Client: The target is yeast Ste50 protein, with this sequence: GSHMNNEDFSQWSVDDVITWCISTLEVEETDPLCQRLRENDIVGDLLPELCLQDCQDLCDGDLNKAIKFKILINKMRDSKLEWKD

The starting binder is an antibody Fv: VH: EVQLVESGGGLVQPGGSLRLSCAASGFTFDDSVMHWVRQAPGKGLEWVASIYPQYGATSYADSVKGRFTISADTSKNTAYLQMNSLRAEDTAVYYCARQSGSYDSGSDTVVVRLDYWGQGTLVTVSS VL: DIQMTQSPSSLSASVGDRVTITCRASQSISSSLAWYQQKPGKAPKLLIYSASSLQSGVPSRFSGSRSGTDFTLTISSLQPEDFATYYCQQTHSDPWTFGQGTKVEIK

In silico complex, binder last:
């Protein structure tokens, strides 16, 4: 229904993922993370499958950005599990 | 209580090697990112390297890449900094520090900081 | 790399004075900025994180604020134990970088 839009990350396109990253990691669209998300076609359904090494590779080796990214993915996943109509 | 104790500093000749240790207690070591930060005499602070012990994931400052290796032994709750090909500009007090981080619901972002530091260990690189 | 520029490099003040120290980031770091206090021969001590959040156990006379890429540490009424060097640090992107420090001296 209408409650599946922004909060249902499993339906996010790559562009939706990038928009989310720009907002929550406070990065510019030109950030290497955004470029690598496009290059690897990382859609919302793939986010929970990313291990820390995947996140670090996407962040061009930036460990601390990778950790922030992984924490945000975990928070988003946990929020979906608690979602009810 | 959280404690971090560095050791292994000393006098070494240029081109030499030294291994620093950071013994940690009072927290879950393998789930906390650990950092080395150095301070040359009379100068400011410079980040050197970080490690997430649980995953072995590392990051290094450009000034030390290829010469320094950060590592961790989770069975001993100890982080290490192996320093090779030492130069005079590596002379500094080396601190280990623990990263703390959490999701902040007010800003919808992740907040990190270095909340605990050891006492430091002095490395002098001199002929 | 993100450069952090502190000012002033040093200042002299008396007990009871209001002290402000500024730090400017060379690019946007959002609120990912921490302030540390360091006394001679001691490790840095975290005062403020996320630009304005007070670390547990730090006196409330310390506060932090942000305006764009400009960050300010304020000590509302300087105490004898506050004479130290203060550093800002960005935690937005690797490599994490520090300002050059501000030494607060007794007048």
């Amino acid at each position: 229904g209408s409650h599946m839009n922004n909060e249902d990350f499993s339906q996010w396109s790559v562009d939706d993922v990038i928009t989310w990253c720009i907002s929550t990691l406070e990065v510019e669209e030109t950030d290497p993370l955004c470029q690598r998300l496009r290059e690897n076609d990382i859609v919302g359904d793939l986010l929970p499958e990313l291990c820390l090494q995947d996140c670090q590779d996407l962040c061009d080796g930036d460990l601390n950005k990778a950790i922030k990214f992984k924490i945000l993915i975990n928070k988003m996943r946990d929020s979906k599990l608690e979602w009810k109509d | 209580e959280v404690q971090l104790v560095e050791s292994g500093g000393g006098l070494v000749q240029p081109g030499g090697s030294l291994r620093l240790s950071c013994a940690a207690s009072g927290f879950t070591f393998d789930d906390s990112v650990m950092h080395w930060v150095r301070q040359a005499p009379g100068k400011g602070l410079e980040w050197v390297a970080s490690i997430y012990p649980q995953y072995g994931a590392t990051s290094y400052a450009d000034s030390v890449k290829g010469r320094f290796t950060i590592s961790a032994d989770t069975s001993k709750n100890t982080a290490y900094l192996q320093m090779n090909s030492l130069r005079a500009e590596d002379t500094a007090v080396y601190y280990c520090a623990r990263q703390s981080g959490s999701y902040d619901s007010g800003s919808d972002t992740v907040v990190v900081r270095l909340d605990y530091w050891g006492q430091g260990t002095l490395v002098t690189v001199s002929s | 790399d993100i450069q952090m520029t502190q000012s002033p490099s040093s200042l002299s003040a008396s007990v009871g004075d209001r002290v402000t120290i500024t730090c400017r980031a060379s690019q946007s770091i959002s609120s990912s900025l921490a302030w540390y206090q360091q006394k001679p021969g001691k490790a840095p001590k975290l005062l403020i994180y996320s630009a304005s959040s007070l670390q547990s156990g730090v006196p409330s006379r310390f506060s932090g604020s942000r305006s764009g890429t400009d960050f300010t540490l304020t000590i509302s009424s300087l105490q004898p134990e506050d004479f130290a060097t203060y550093y800002c640090q960005q935690t937005h992107s690797d490599p994490w970088t520090f300002g050059q420090g501000t030494k607060v001296e007794i007048k």

Where does it sit on the target?

Consultant: Every structure and outcome here is computed, with no lab measurement behind it. HC and LC mark the binder's heavy and light chains, and numbering runs sequentially along each chain.

The heavy chain covers a largely hydrophobic helical surface: HC Y52 lies against target L52 and I67, HC Y103 against target L72 and K75, and HC V110 against target K68, I71 and L72. The light chain meets two acidic loops, with LC S30 at target E26 and LC D94 at target D62.

Client: Would HC Y52->Q bind less well than the parent sequence, meaning the best design so far?

Consultant: No, it is predicted to bind about as well, so the parent sequence stays. Glutamine keeps the tyrosine's contact with target L52 and loses the one with I67, which suggests the ring is dispensable.

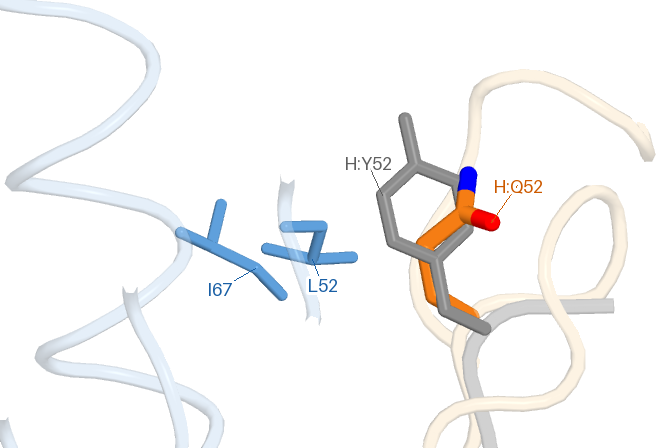
HC Y52->Q beside target L52 and I67, with the old side chain gray, the new one orange and target residues blue. These views use one predicted model apiece and draw its polar contacts as dashes; the text counts only contacts that most of the models share.

Client: Rank LC D94->T against the parent sequence: which binds more strongly?

Consultant: The parent sequence, by a wide predicted margin. The aspartate sits near the like charge of target D62, but hydrogen bonds to it through its own backbone, and also to target N64 and the L63 backbone. With threonine, the complex has no reliable modelled arrangement. Branching so close to the backbone may suit this loop poorly.

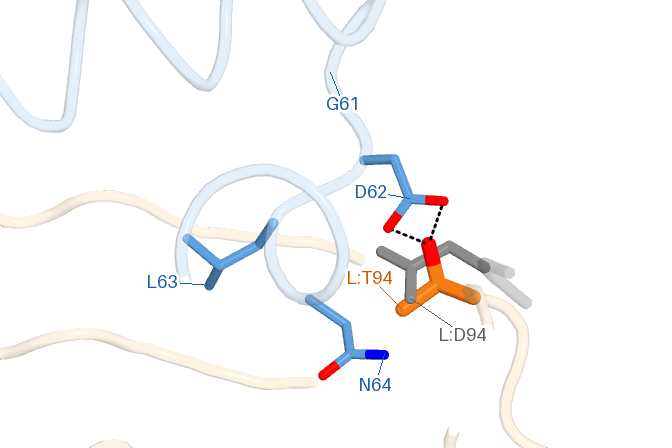
LC D94->T with target G61, D62, L63 and N64.

Client: Does HC S59->Q strengthen binding?

Consultant: No, predicted binding gets much weaker. Glutamine rests against target L63 as serine does, and adds a hydrogen bond to the target G61 backbone. These contacts don't explain the loss.

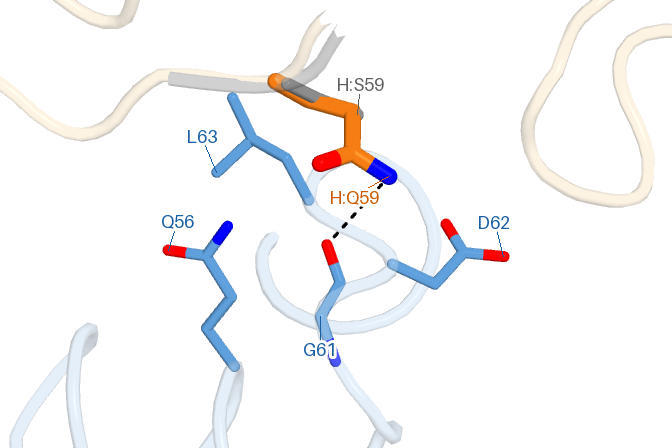
HC S59->Q with target Q56, G61, D62 and L63.

Client: Sort LC S93->T/LC D94->T into a bin: stronger, weaker or no change.

Consultant: Weaker, and greatly so in the prediction. LC S93 only grazes target D62 and K65, while LC D94 bonds to that loop, and this candidate cannot be placed with confidence. Threonine at LC 94 does comparable damage alone, so it could account for the result.

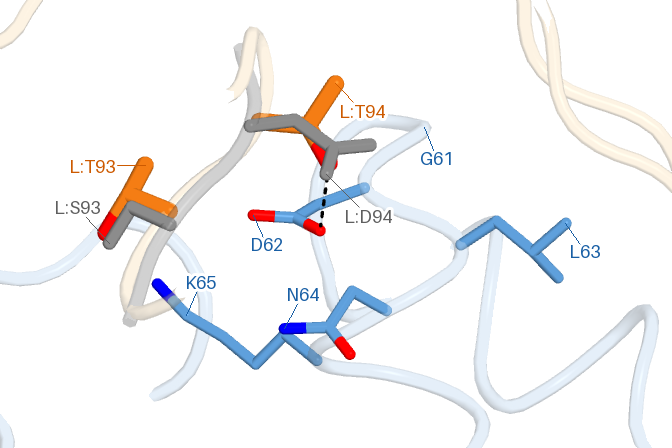
LC S93->T/LC D94->T with target G61 through K65.

Client: With LC S30->G/LC D94->S, does the binder become less sticky?

Consultant: No, it is modelled as about equally sticky. Glycine gives up the hydrogen bond to target E26. Serine at LC 94 loses the bonds to target L63 and N64, but removes the like charge and bonds to D62 through both backbone and side chain. Gains and losses may cancel.

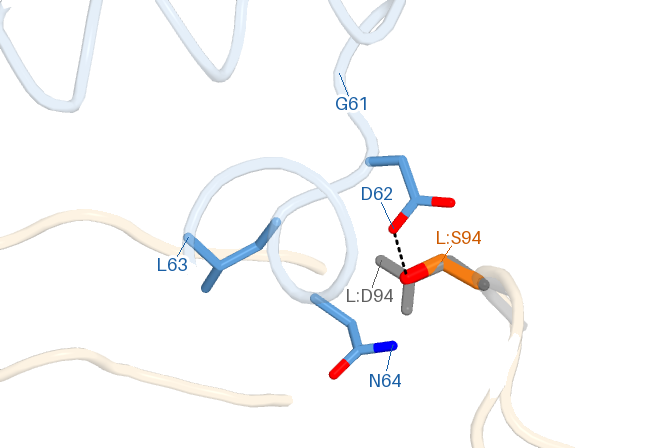
LC D94->S with target G61 through N64.

Client: What's the verdict on HC Y52->E/LC S93->G?

Consultant: Unfavourable, with far weaker predicted binding and no dependable placement. Glutamate would bring a charge to where tyrosine meets the hydrophobic target L52 and I67, and glycine may loosen the light-chain loop near target D62 and K65. Either could be responsible.

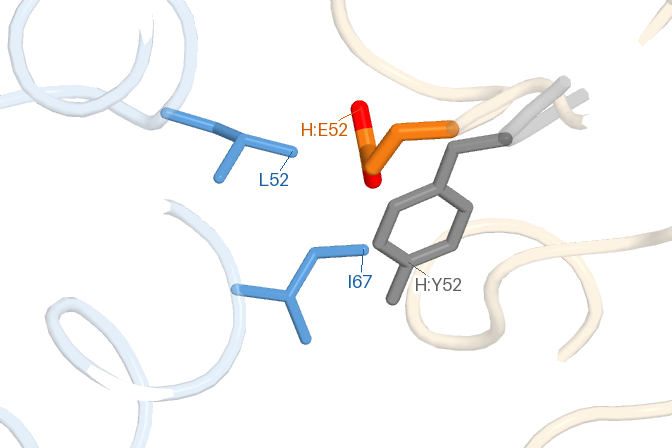
HC Y52->E with target L52 and I67.

Client: Would HC A57->G bind less well than the parent sequence?

Consultant: No, it is predicted to bind better, and the edit is carried forward. Alanine rests on target L63, whereas glycine only brushes Q56 and L63, and HC S59 loses its L63 contact too. However, HC Y55 now lies against target Q53 and hydrogen bonds to Q53 and Q56. Removing the methyl group probably lets the loop settle differently, to a neighbour's benefit.

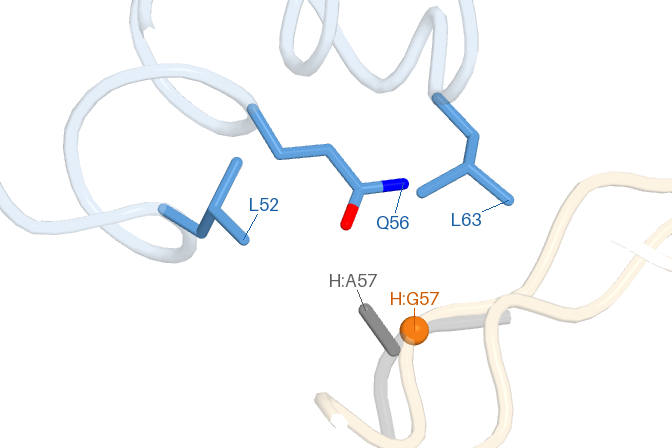
HC A57->G with target L52, Q56 and L63.

Client: Which binds more strongly, HC Y103->R/HC D108->S or the parent sequence?

Consultant: The parent sequence is expected to, by far. Tyrosine lies on target L72 and K75, while arginine finds no lasting partner. HC 108 is peripheral before and after. HC T109 also leaves target E26, and a new hydrogen bond from LC S28 to target E28 appears not to compensate.

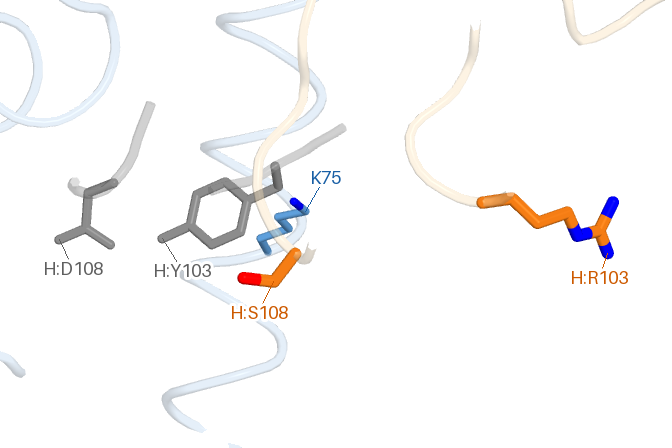
HC Y103->R/HC D108->S near target K75, with the old binder laid onto the new pose.

Client: Does HC Y103->K/LC S93->A strengthen binding?

Consultant: No, computed binding falls sharply. Lysine loses the tyrosine's contacts, and alanine loses the hydrogen bond that LC S93 makes to target K65 in this parent sequence. The HC S107 backbone gains a bond to target K75, while HC T109 leaves target E26. A positive charge may be unwelcome near target K75, though neither lysine nor arginine is tested alone.

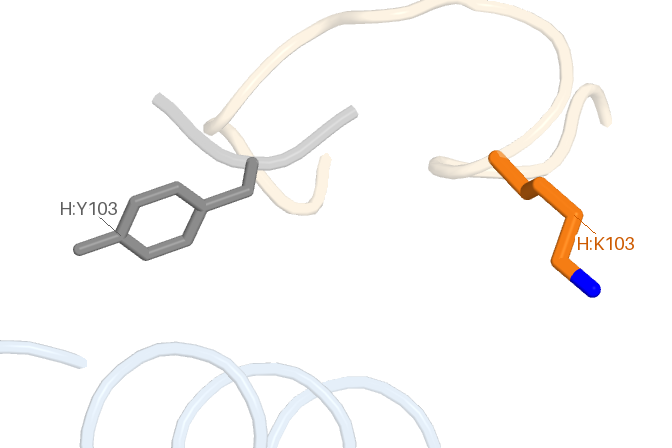
HC Y103->K, with the old binder laid onto the new pose and no target residue close enough to draw.

Client: Where does LC T91->I/LC D94->Y fall: stronger, weaker or no change?

Consultant: No predicted change, so neither edit is kept. Isoleucine loses the backbone hydrogen bond to target K68. Tyrosine keeps its backbone bond to target D62 and spreads over D62, L63 and N64, while HC S59 gains bonds to the target G61 and L63 backbones. LC 94 apparently has room for a large, uncharged side chain.

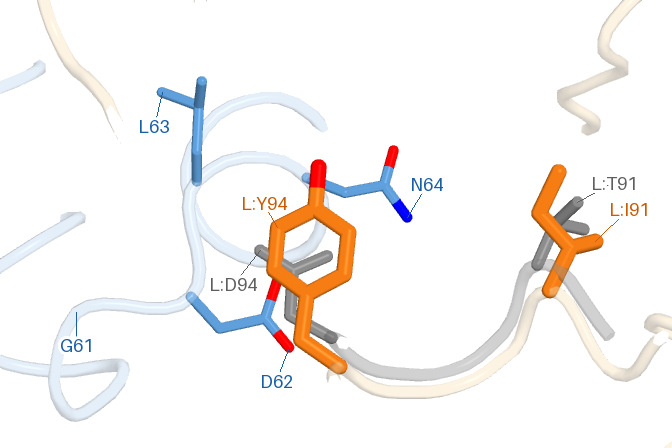
LC T91->I/LC D94->Y with target G61 through N64.

Client: Does HC V33->R/LC S30->I make the binder less sticky?

Consultant: Yes, much less sticky in the prediction, with no trustworthy structure. Valine sits at the edge of target I67, where a long, charged arginine may not fit. Isoleucine cannot reproduce serine's hydrogen bond to target E26. The two effects can't be separated.

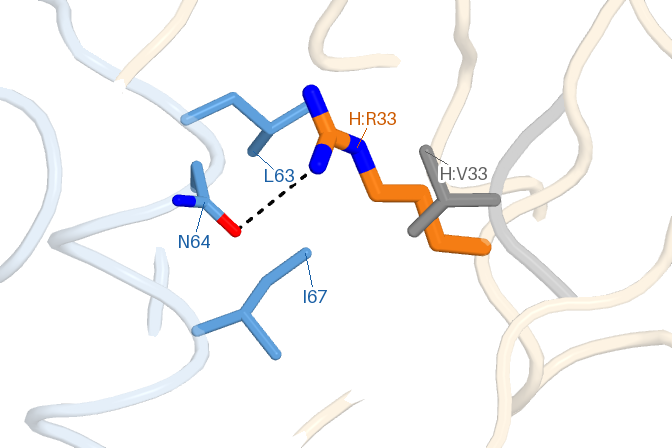
HC V33->R with target L63, N64 and I67.

Client: What's the verdict on HC V110->P/LC S28->R?

Consultant: Neutral, with predicted binding about unchanged. Proline retains valine's contacts with target K68 and I71 but not L72, and arginine merely skims target E26 and E28. HC Y103 comes away from target L72 and K75, and HC T109 from target E26. The contacts leave it unclear why this costs so little.

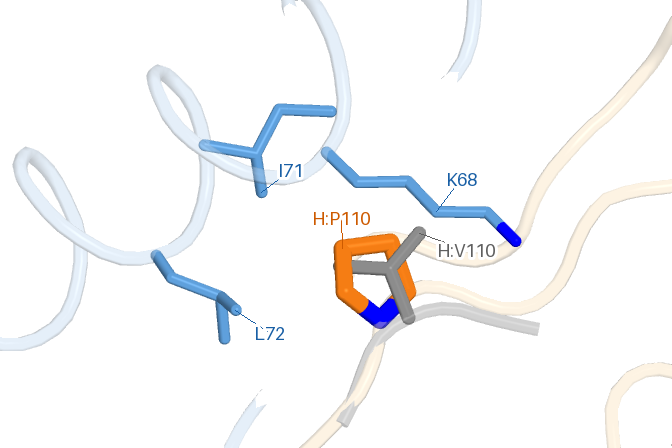
HC V110->P with target K68, I71 and L72.

Client: Would HC Y103->I bind less well than the parent sequence?

Consultant: Yes, it is predicted to bind less well. Isoleucine keeps target K75 but trades L72 for I71, and HC D108 gains a salt bridge with target K75. Since the candidate still falls short, tyrosine's broad ring probably suits this surface better than a compact, branched side chain.

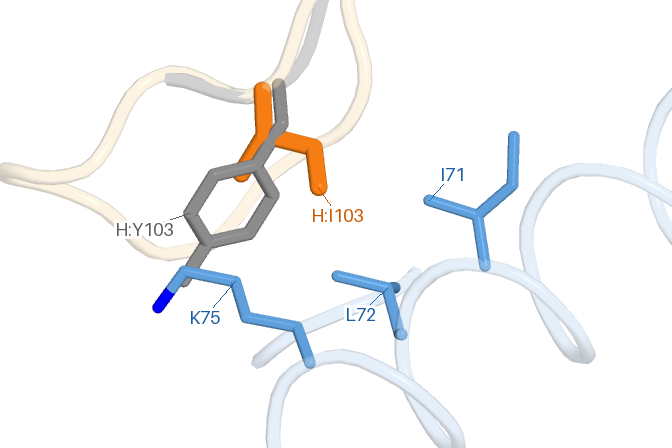
HC Y103->I with target I71, L72 and K75.

Client: Rank HC T58->S/LC D94->T against the parent sequence.

Consultant: The parent sequence is predicted to bind far more strongly, and the candidate's placement is uncertain. HC T58 bonds to target Q56 through its backbone, which serine could also do in principle. Suspicion falls on LC D94->T beside target D62 and L63, given its earlier effect alone.

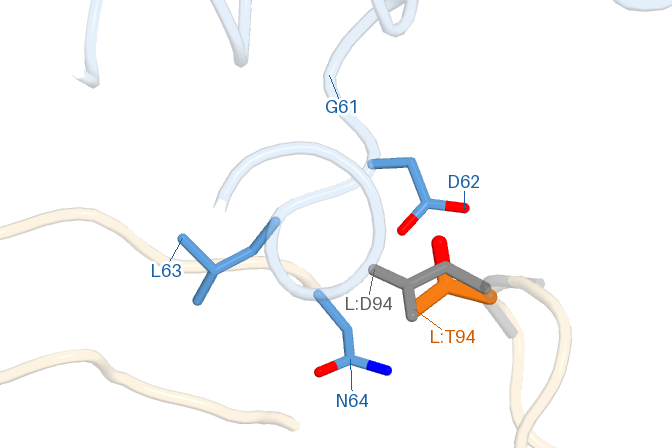
LC D94->T with target G61 through N64, the variant laid onto the earlier design's pose.

Client: Does HC G101->F/LC S30->R strengthen binding?

Consultant: Yes, it strengthens predicted binding, and both edits join the parent sequence. Phenylalanine reaches target I67 and I71, where glycine has no lasting contact. Arginine stays against target E26 and exchanges serine's hydrogen bond there for one to the V27 backbone and a salt bridge with E28, a natural match for an acidic loop. LC S28 also bonds to target E28, while LC T91 loses its bond to target K68. Either edit could supply the gain.

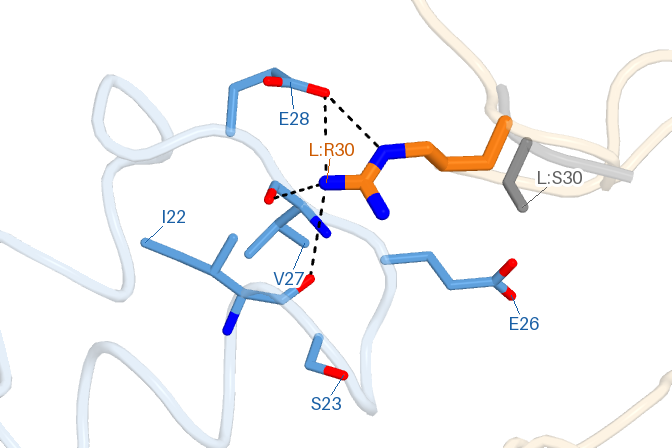
LC S30->R with target I22, S23, E26, V27 and E28.

Client: Sort LC R30->G/LC D94->G: stronger, weaker or no change?

Consultant: No change in computed binding, so the parent sequence stands. The arginine's bonds to target V27 and E28 vanish, and HC T109 leaves target E26. Glycine at LC 94 keeps the backbone bond to target D62 without the like charge, and LC T91 regains target K68. Relief of repulsion may offset the lost salt bridge.

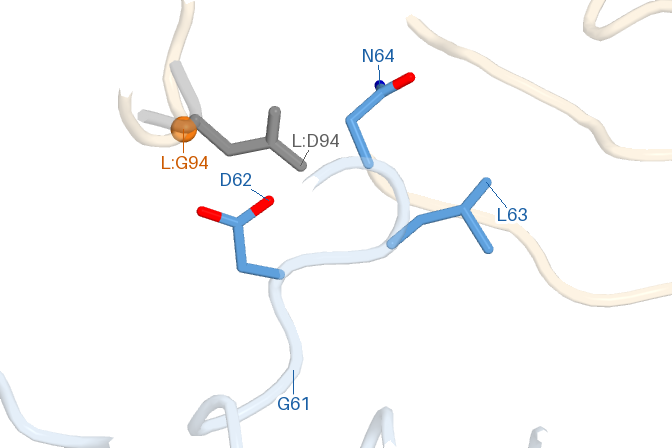
LC D94->G with target G61 through N64.

Client: With HC S50->W/LC R30->M, does the binder become less sticky?

Consultant: Yes, it is modelled as far less sticky. Methionine still touches target E26 but loses the bonds to V27 and E28. Tryptophan presses on target L63, which serine hardly reaches, and HC Y55 loses contacts with target Q53 and L63 and its bond to Q56. The bulky ring may displace HC Y55, though its effect isn't isolated.

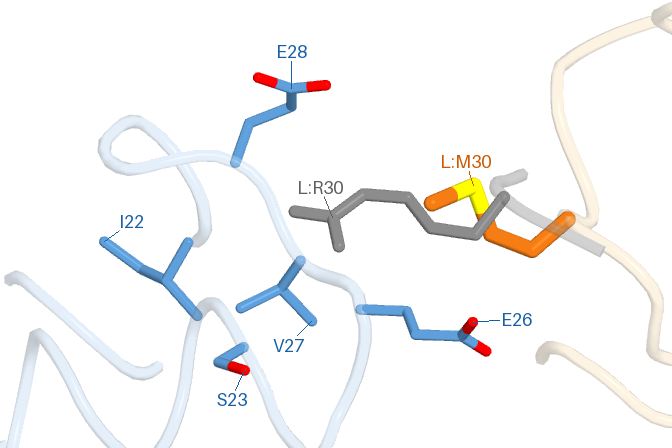
LC R30->M with target I22, S23, E26, V27 and E28.

Client: What's the verdict on HC F101->N/LC D94->M?

Consultant: Favourable: predicted binding improves, and both edits are kept. Asparagine gives up most of the ring's contact with target I67 and I71, and HC V112 leaves target K68. Methionine removes the like charge, keeps the backbone bond to target D62 and lies along D62, L63 and N64. HC S59 gains bonds to the target G61 and L63 backbones. The contacts point toward methionine, but neither edit is tested alone.

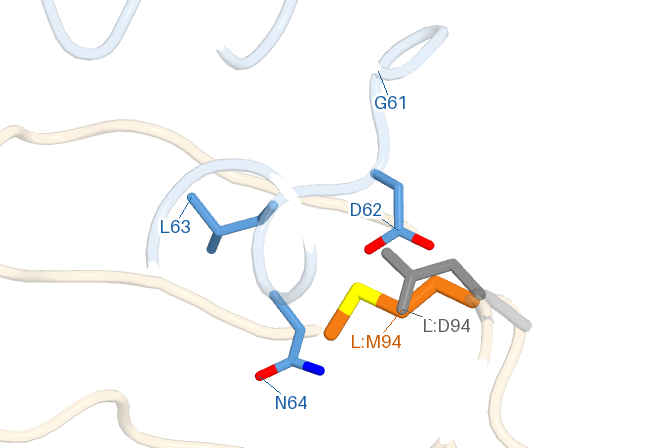
LC D94->M with target G61 through N64.

Client: Which design is best overall?

Consultant: That candidate, which differs from the start by HC A57->G/HC G101->N/LC S30->R/LC D94->M. It is predicted to bind far better than the starting design, with a confidently modelled interface. Its sequence is: VH: EVQLVESGGGLVQPGGSLRLSCAASGFTFDDSVMHWVRQAPGKGLEWVASIYPQYGGTSYADSVKGRFTISADTSKNTAYLQMNSLRAEDTAVYYCARQSNSYDSGSDTVVVRLDYWGQGTLVTVSS VL: DIQMTQSPSSLSASVGDRVTITCRASQSIRSSLAWYQQKPGKAPKLLIYSASSLQSGVPSRFSGSRSGTDFTLTISSLQPEDFATYYCQQTHSMPWTFGQGTKVEIK

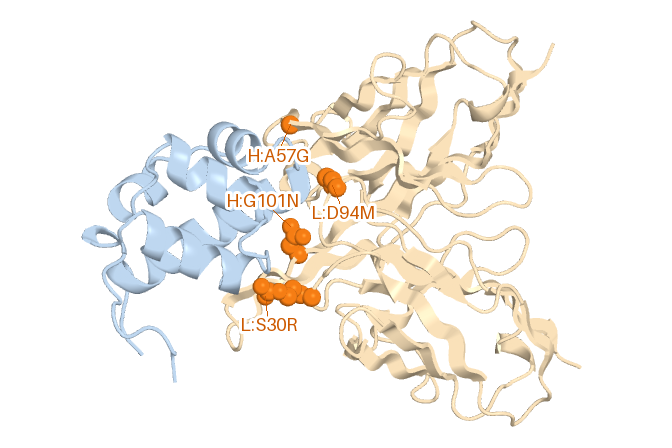
The whole final complex, with the target pale blue, the binder pale orange and side chains that differ from the start as orange spheres.

Client: So what does this target want from a binder?

Consultant: On the helices, the predictions favour uncharged coverage: HC Y52 and HC Y55 around target L52 and L63, HC V110 on target K68, I71 and L72, and tyrosine at HC 103 by target L72 and K75. Glycine at HC 57 appears to help HC Y55 bond to target Q53 and Q56, while a small serine at HC 59 reaches the target backbone.

At the acidic loops, they favour arginine at LC 30 facing target E26 and E28, and an uncharged, flexible methionine at LC 94 that preserves the backbone bond to target D62. Both preferences come from paired edits.

They argue against threonine at LC 94, glutamine at HC 59 and isoleucine at HC 103. Less certainly, because other edits accompany them, they also disfavour charges at HC 33, HC 52 and HC 103, and a bulky ring at HC 50.